Student: The target is a DUF4439 domain-containing protein from Nocardioides, with this sequence: MSAVALQEALAAEHAAIFLHSALGARTSRSDAPDLAEALTAAYRVHLQRRSRLIARLDQLGADPIAAEPGYRIPADLNGTGAVRRRALRVERDCAATYAHLVATTTGTDRDLGISWLVDAATRELDFGGKPRRLPGL

The starting minibinder is: SEQFQRIWQKMVRVGYRFRKLGKRVDTPPVRKGIAAFQRFSLSFLHADITPENAEAKYQKFAKELDELDKLVAELEEAAA

Tutor: All the structures and binding effects we discuss are computed, not measured.

Student: Does the binder substitution L45->A cost us anything in binding?

Tutor: Yes, a large loss is predicted. Alanine in the binder's second helix still reaches target I114, but neighbouring L42 no longer does, and binder W8 shifts its contacts. Leucine's bulk probably supports this hydrophobic cluster. The starting design remains the parent.

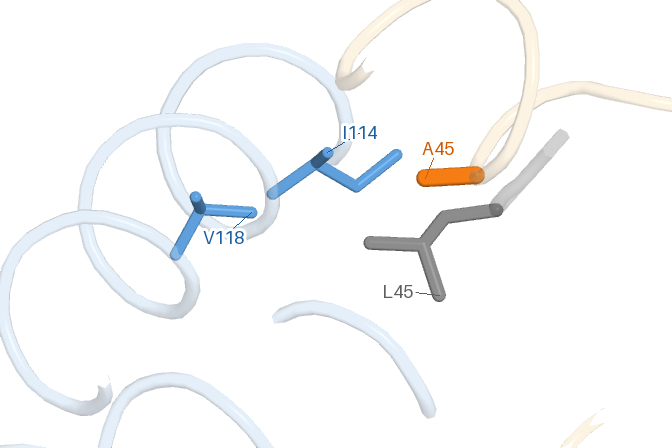
L45->A beside target I114 and V118, with the old side chain gray, the new one orange and target residues blue. The close-ups each come from a single predicted structure, whose polar contacts are dashed; the text counts only contacts that most of the models share.

Student: Does the S41->V variant lose affinity?

Tutor: Yes, predicted affinity falls sharply. Either side chain only grazes target I114 and V118, but binder F37 loses its contact with V118. Branched valine may crowd this spot or suit the helix poorly.

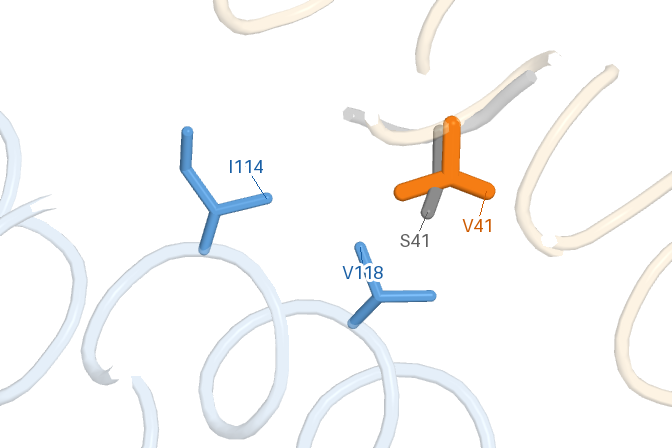
S41->V near target I114 and V118.

Student: Is W8->E/K23->Y/S41->W likely to be harmful?

Tutor: Yes, likely very harmful, and the variant cannot be placed reliably on the target. In the parent, W8 in the first helix lies against target L117, A121 and L134, while K23 pairs with target E37. Putting a charge on that hydrophobic patch is suspect, but this step cannot separate the substitutions.

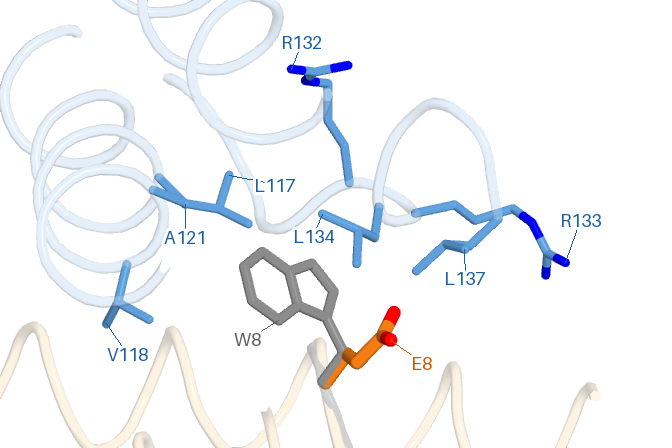
W8->E laid onto the parent's pose, near target L117, A121 and L134.

Student: Does Y16->H bind more tightly than the parent?

Tutor: No, about as tightly in the prediction. Histidine keeps tyrosine's contacts with target T122 and L125 and hydrogen-bonds to D126, where tyrosine simply rested against it. Either ring seems to suit this partly polar surface. The parent stays.

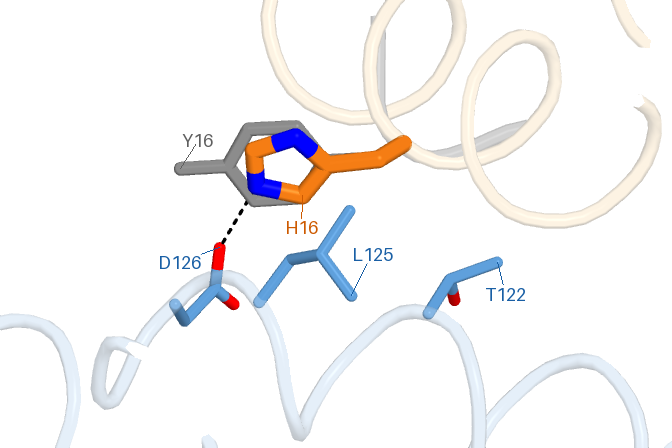
Y16->H beside target T122, L125 and D126.

Student: Does Y16->F/L42->A/L45->V cost us any binding?

Tutor: Yes, the predicted loss is large. Binder position 16 lets go of target T122, and position 42 of I114. V45 still touches I114 and adds a backbone hydrogen bond to target R110. Shrinking both leucines plausibly thins the hydrophobic cover, though no substitution is isolated.

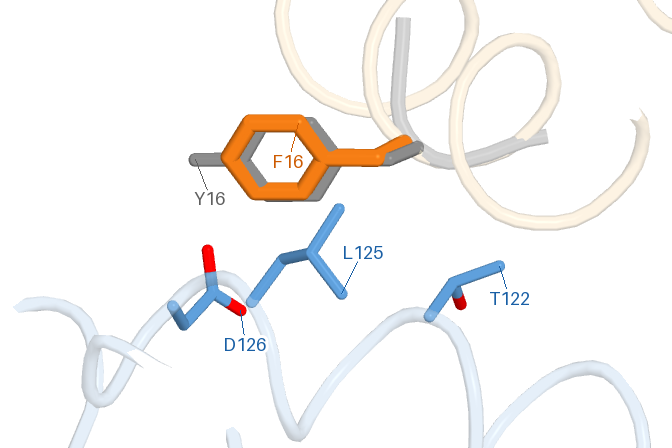
Y16->F beside target T122, L125 and D126.

Student: Does Q5->E/Q9->L/K23->R lose affinity?

Tutor: Yes, modelled affinity drops, though less steeply. Binder position 5 loses its hydrogen bonds to the backbone of target L134 and L137, while L9 keeps glutamine's contacts. R23 pairs with target D126 but approaches positive R123, and binder E2 and R19 lose their salt bridges. Any of these could contribute.

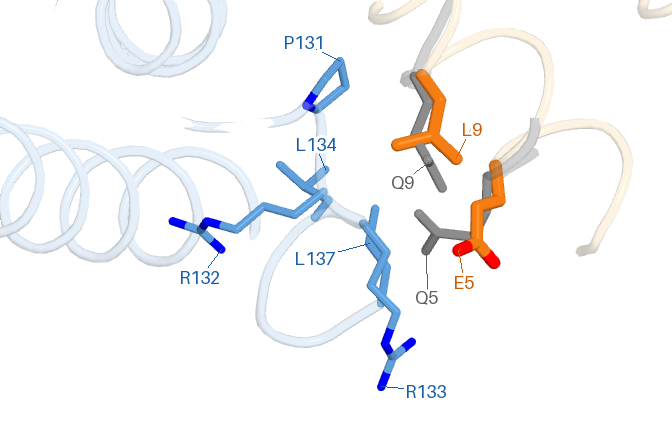
Q9->L and Q5->E along target P131, R132, R133 and L134.

Student: Is Q9->F/Y16->F/H46->K likely to hurt?

Tutor: No, likely neutral, so the parent stays. Binder F9 extends glutamine's reach to target R133, and F16 retains tyrosine's contacts. K46 trades a hydrogen bond to target D111 for a salt bridge and leaves R110. The tolerance of F16 here hints that the leucine substitutions drove the earlier loss.

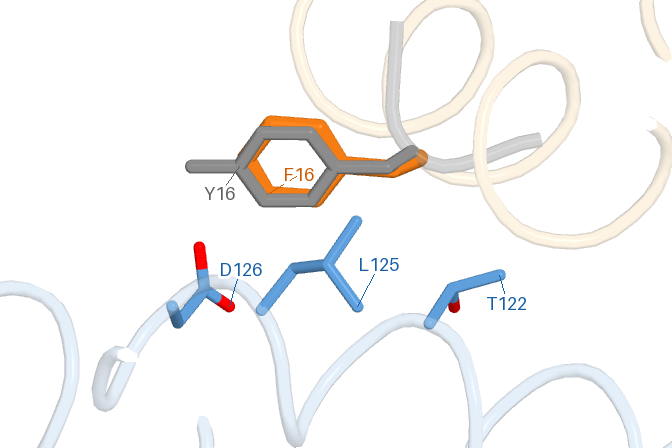
Y16->F against target T122, L125 and D126.

Student: Does W8->M bind more tightly than the parent?

Tutor: No, far less tightly by prediction, with no dependable bound arrangement. Methionine is hydrophobic, but lacks the broad ring that spans target L117, A121 and L134 and the ring NH that can bond to the backbone of R132. Hydrophobicity alone appears insufficient.

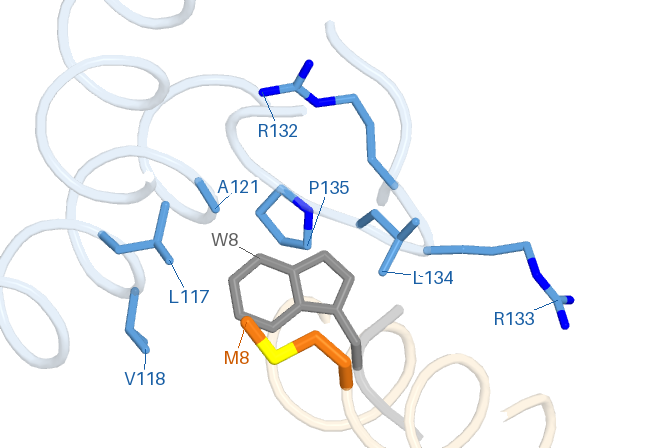
W8->M near target L117, A121, R132 and L134.

Student: Does Q5->N/Y16->H/L45->F cost us anything?

Tutor: No, it gains predicted binding and becomes the parent. Leucine reached only target I114; F45 also meets L117 and L134 and makes a backbone hydrogen bond to R110. Binder N5 keeps the bond to target L134 but not L137, H16 bonds to D126, and binder H46 loses contact with R110 and I114. Since Y16->H alone was neutral, fuller packing by F45 is a plausible cause, though not an isolated one.

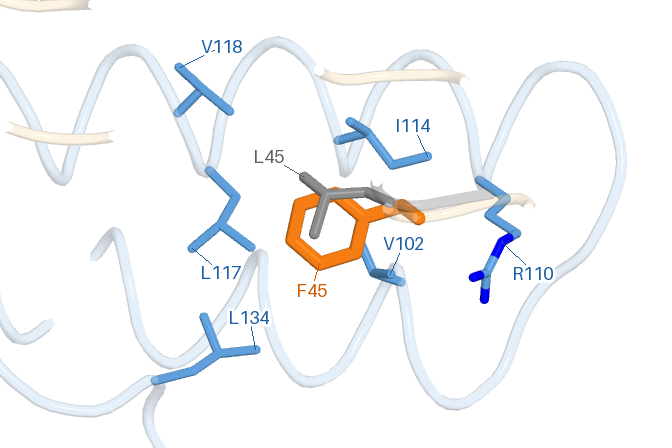
L45->F among target R110, I114, L117 and L134.

Student: Does P29->E lose affinity?

Tutor: No, computed affinity is preserved. Neither residue at this second-helix position makes lasting contact with the target, which probably explains the indifference. We keep proline.

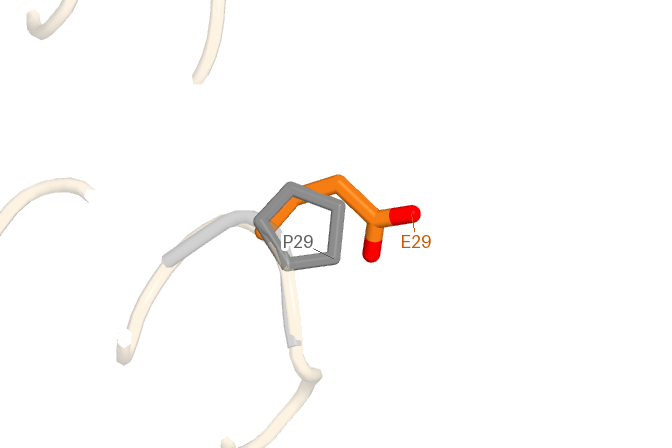
P29->E, with no target residue close enough to draw.

Student: Is S41->A likely to be harmful?

Tutor: No, likely neutral, and serine stays. Alanine brushes target I114 and V118 just as serine does. Given valine's result in the earlier parent, small size seems to matter more than the hydroxyl.

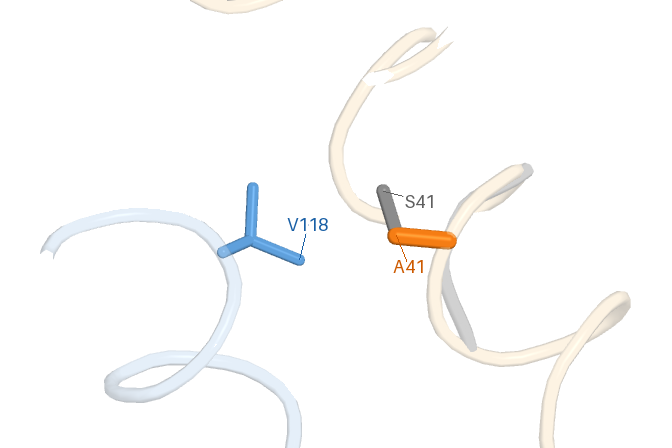
S41->A near target V118.

Student: Does N5->Y/S41->A/F45->P bind more tightly than the parent?

Tutor: No, much less tightly in the model. Binder Y5 loses the hydrogen bond to target L134, and A41 settles against V118. P45 keeps I114 but gives up target R110, L117 and L134, and proline can distort a helix. S41->A was harmless alone, so suspicion falls on the other two.

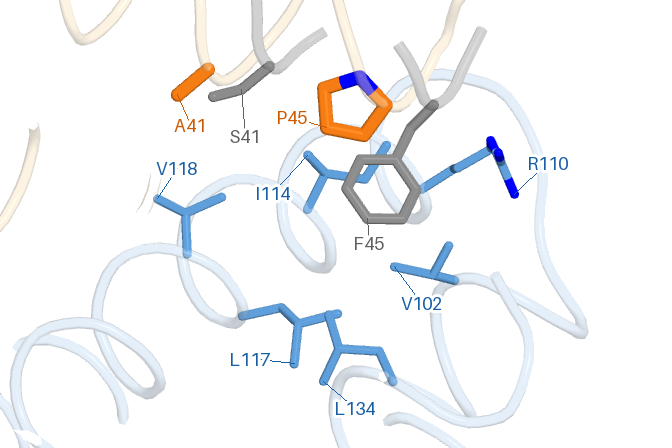
F45->P and S41->A near target I114, L117, V118 and L134.

Student: Does S1->Q cost us any binding?

Tutor: No cost is predicted, and no gain, so serine stays. At the binder's tip it only skims target R133, and glutamine finds no stable partner. Little seems to depend on that contact.

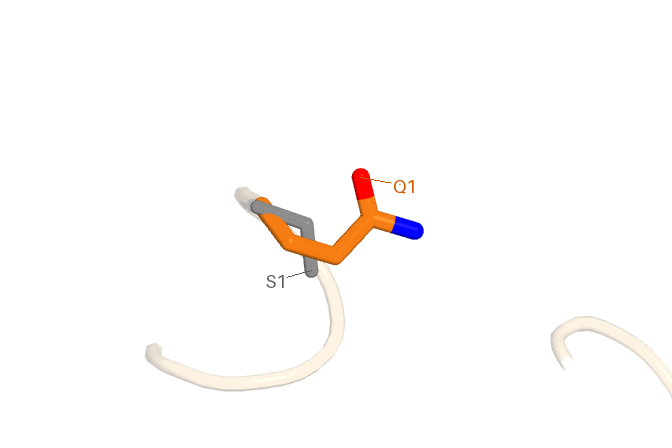
S1->Q, with no target residue near enough to show.

Student: Does W8->E on its own lose affinity?

Tutor: Yes, a great deal in the prediction. Tryptophan touches target L117, V118, A121, R133 and L134 and bonds to the backbone of R132; glutamate holds only L134. Binder E2, F4 and N5 lose interactions too. As with methionine, the missing ring probably unseats this end of the helix.

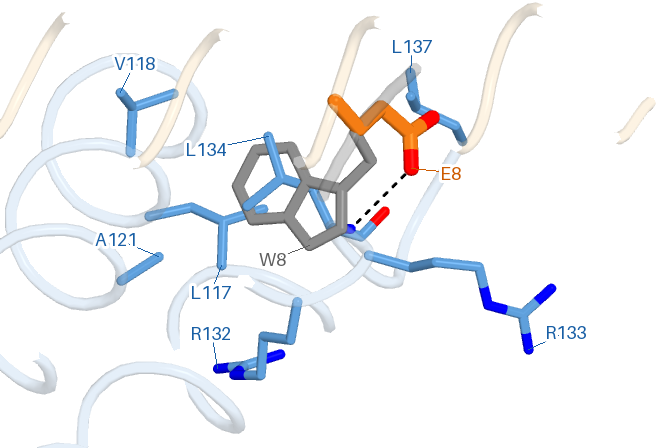
W8->E near target L117, V118, A121, R132 and L134.

Student: Is K23->E likely to be harmful?

Tutor: No, likely beneficial, and it becomes the parent. Lysine was only marginally touching target D126, and glutamate sits at the fringe of R123. Binder K20 gains a salt bridge to D126, while R19 loses some contact with target D119 and T122. A negative charge may ease repulsion among K20, R19 and the target's R123, though such light contacts leave the cause uncertain.

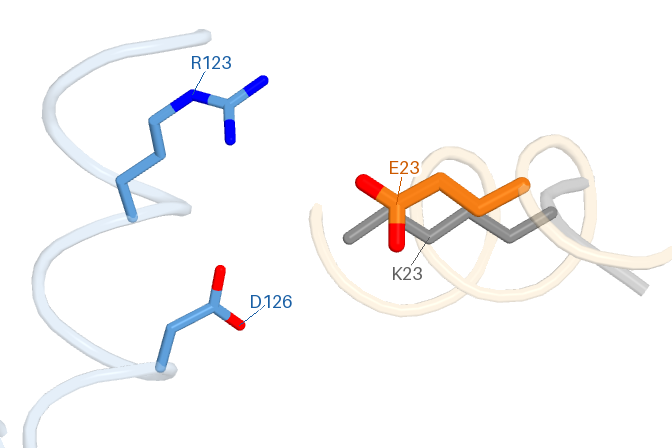
K23->E near target R123 and D126.

Student: Does N5->Q/H16->Y/H46->N bind more tightly than the parent?

Tutor: No, just as tightly by prediction, so the parent stays. Binder Q5 keeps the bond to target L134, and Y16 covers the same surface as histidine without the bond to D126. N46 bonds to target R110 as well as D111. Restoring the original residues at 5 and 16 without evident cost further points to F45 for the earlier gain.

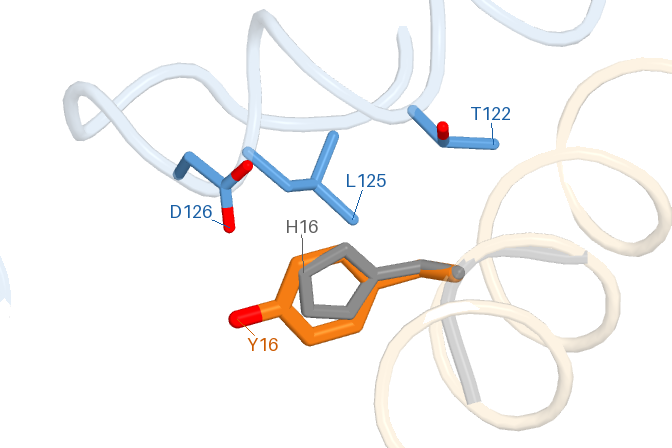
H16->Y beside target T122, L125 and D126.

Student: Does Q9->S cost us anything?

Tutor: No, predicted binding holds, without improving. Serine keeps target P131 but no longer touches R132, and binder N5 loses its bond to target L134. Those contacts appear dispensable here.

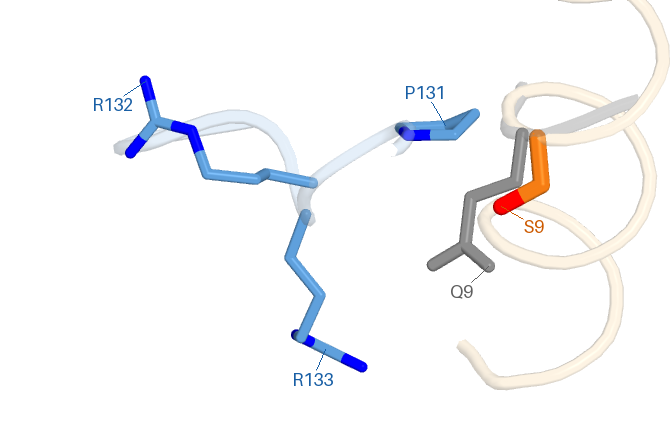
Q9->S beside target P131, R132 and R133.

Student: Does Q9->D lose affinity?

Tutor: No, modelled affinity is preserved. Like serine, aspartate retains only target P131. It forms no salt bridge with the nearby target arginines, which may be why its charge brings nothing. Glutamine stays.

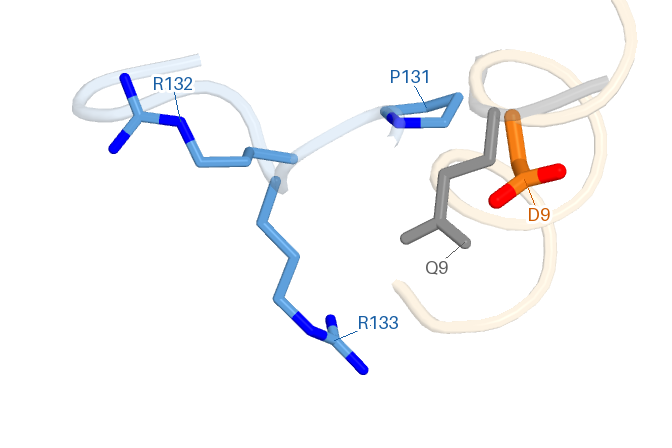
Q9->D beside target P131, R132 and R133.

Student: Is N5->E/R24->I/H46->N likely to hurt?

Tutor: No, likely neutral, and the parent stays. Binder E5 keeps asparagine's contact with target R133 and its bond to L134, so glutamate there need not be damaging. Position 24 stays clear of the target, and N46 again bonds to target R110 and D111.

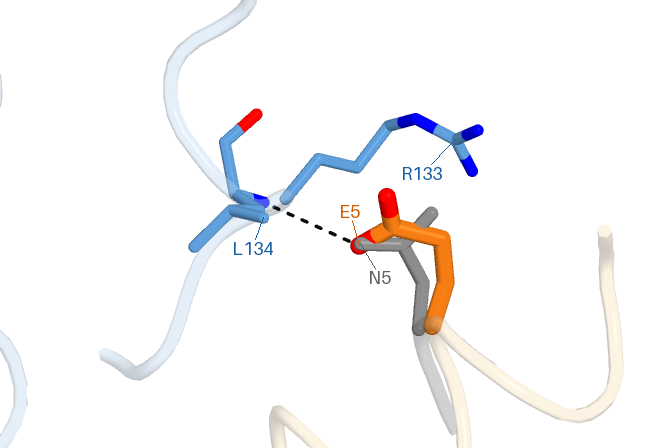
N5->E beside target R133 and L134.

Student: Which design is best overall?

Tutor: The one carrying Q5->N/Y16->H/K23->E/L45->F, predicted to bind far better than the start, with a confidently modelled interface: SEQFNRIWQKMVRVGHRFRKLGERVDTPPVRKGIAAFQRFSLSFFHADITPENAEAKYQKFAKELDELDKLVAELEEAAA

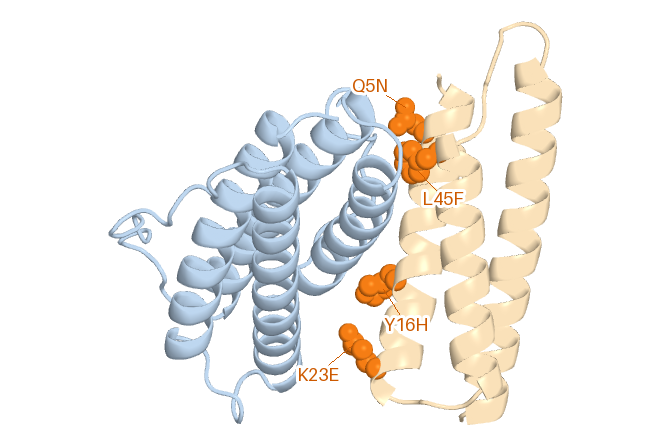
The final complex, with the target pale blue, the binder pale orange and side chains that differ from the start as orange spheres.

Student: What does this target want from a binder?

Tutor: The predictions favor a well-filled hydrophobic centre. That means tryptophan at binder position 8, over target L117, V118, A121 and L134, and a large hydrophobic residue at 45, with phenylalanine reaching from target I114 to L134. Binder F4, V12, F37 and L42 add nonpolar contacts, though none was varied alone. Position 41 does best small, as serine or alanine.

Around that centre, they favor a ring at binder position 16 against target T122 and L125, and glutamate at 23 near target R123. Binder R19 and K20 pair with target D126, and E2 with target R133. Polar residues suit binder position 5, beside the backbone of target L134, and 46, beside target D111. Binder positions 1, 9, 24 and 29 appear tolerant.

The substitutions to avoid, by these predictions, are replacing W8, shrinking residue 45 or making it proline, and putting a branched or bulky side chain at 41.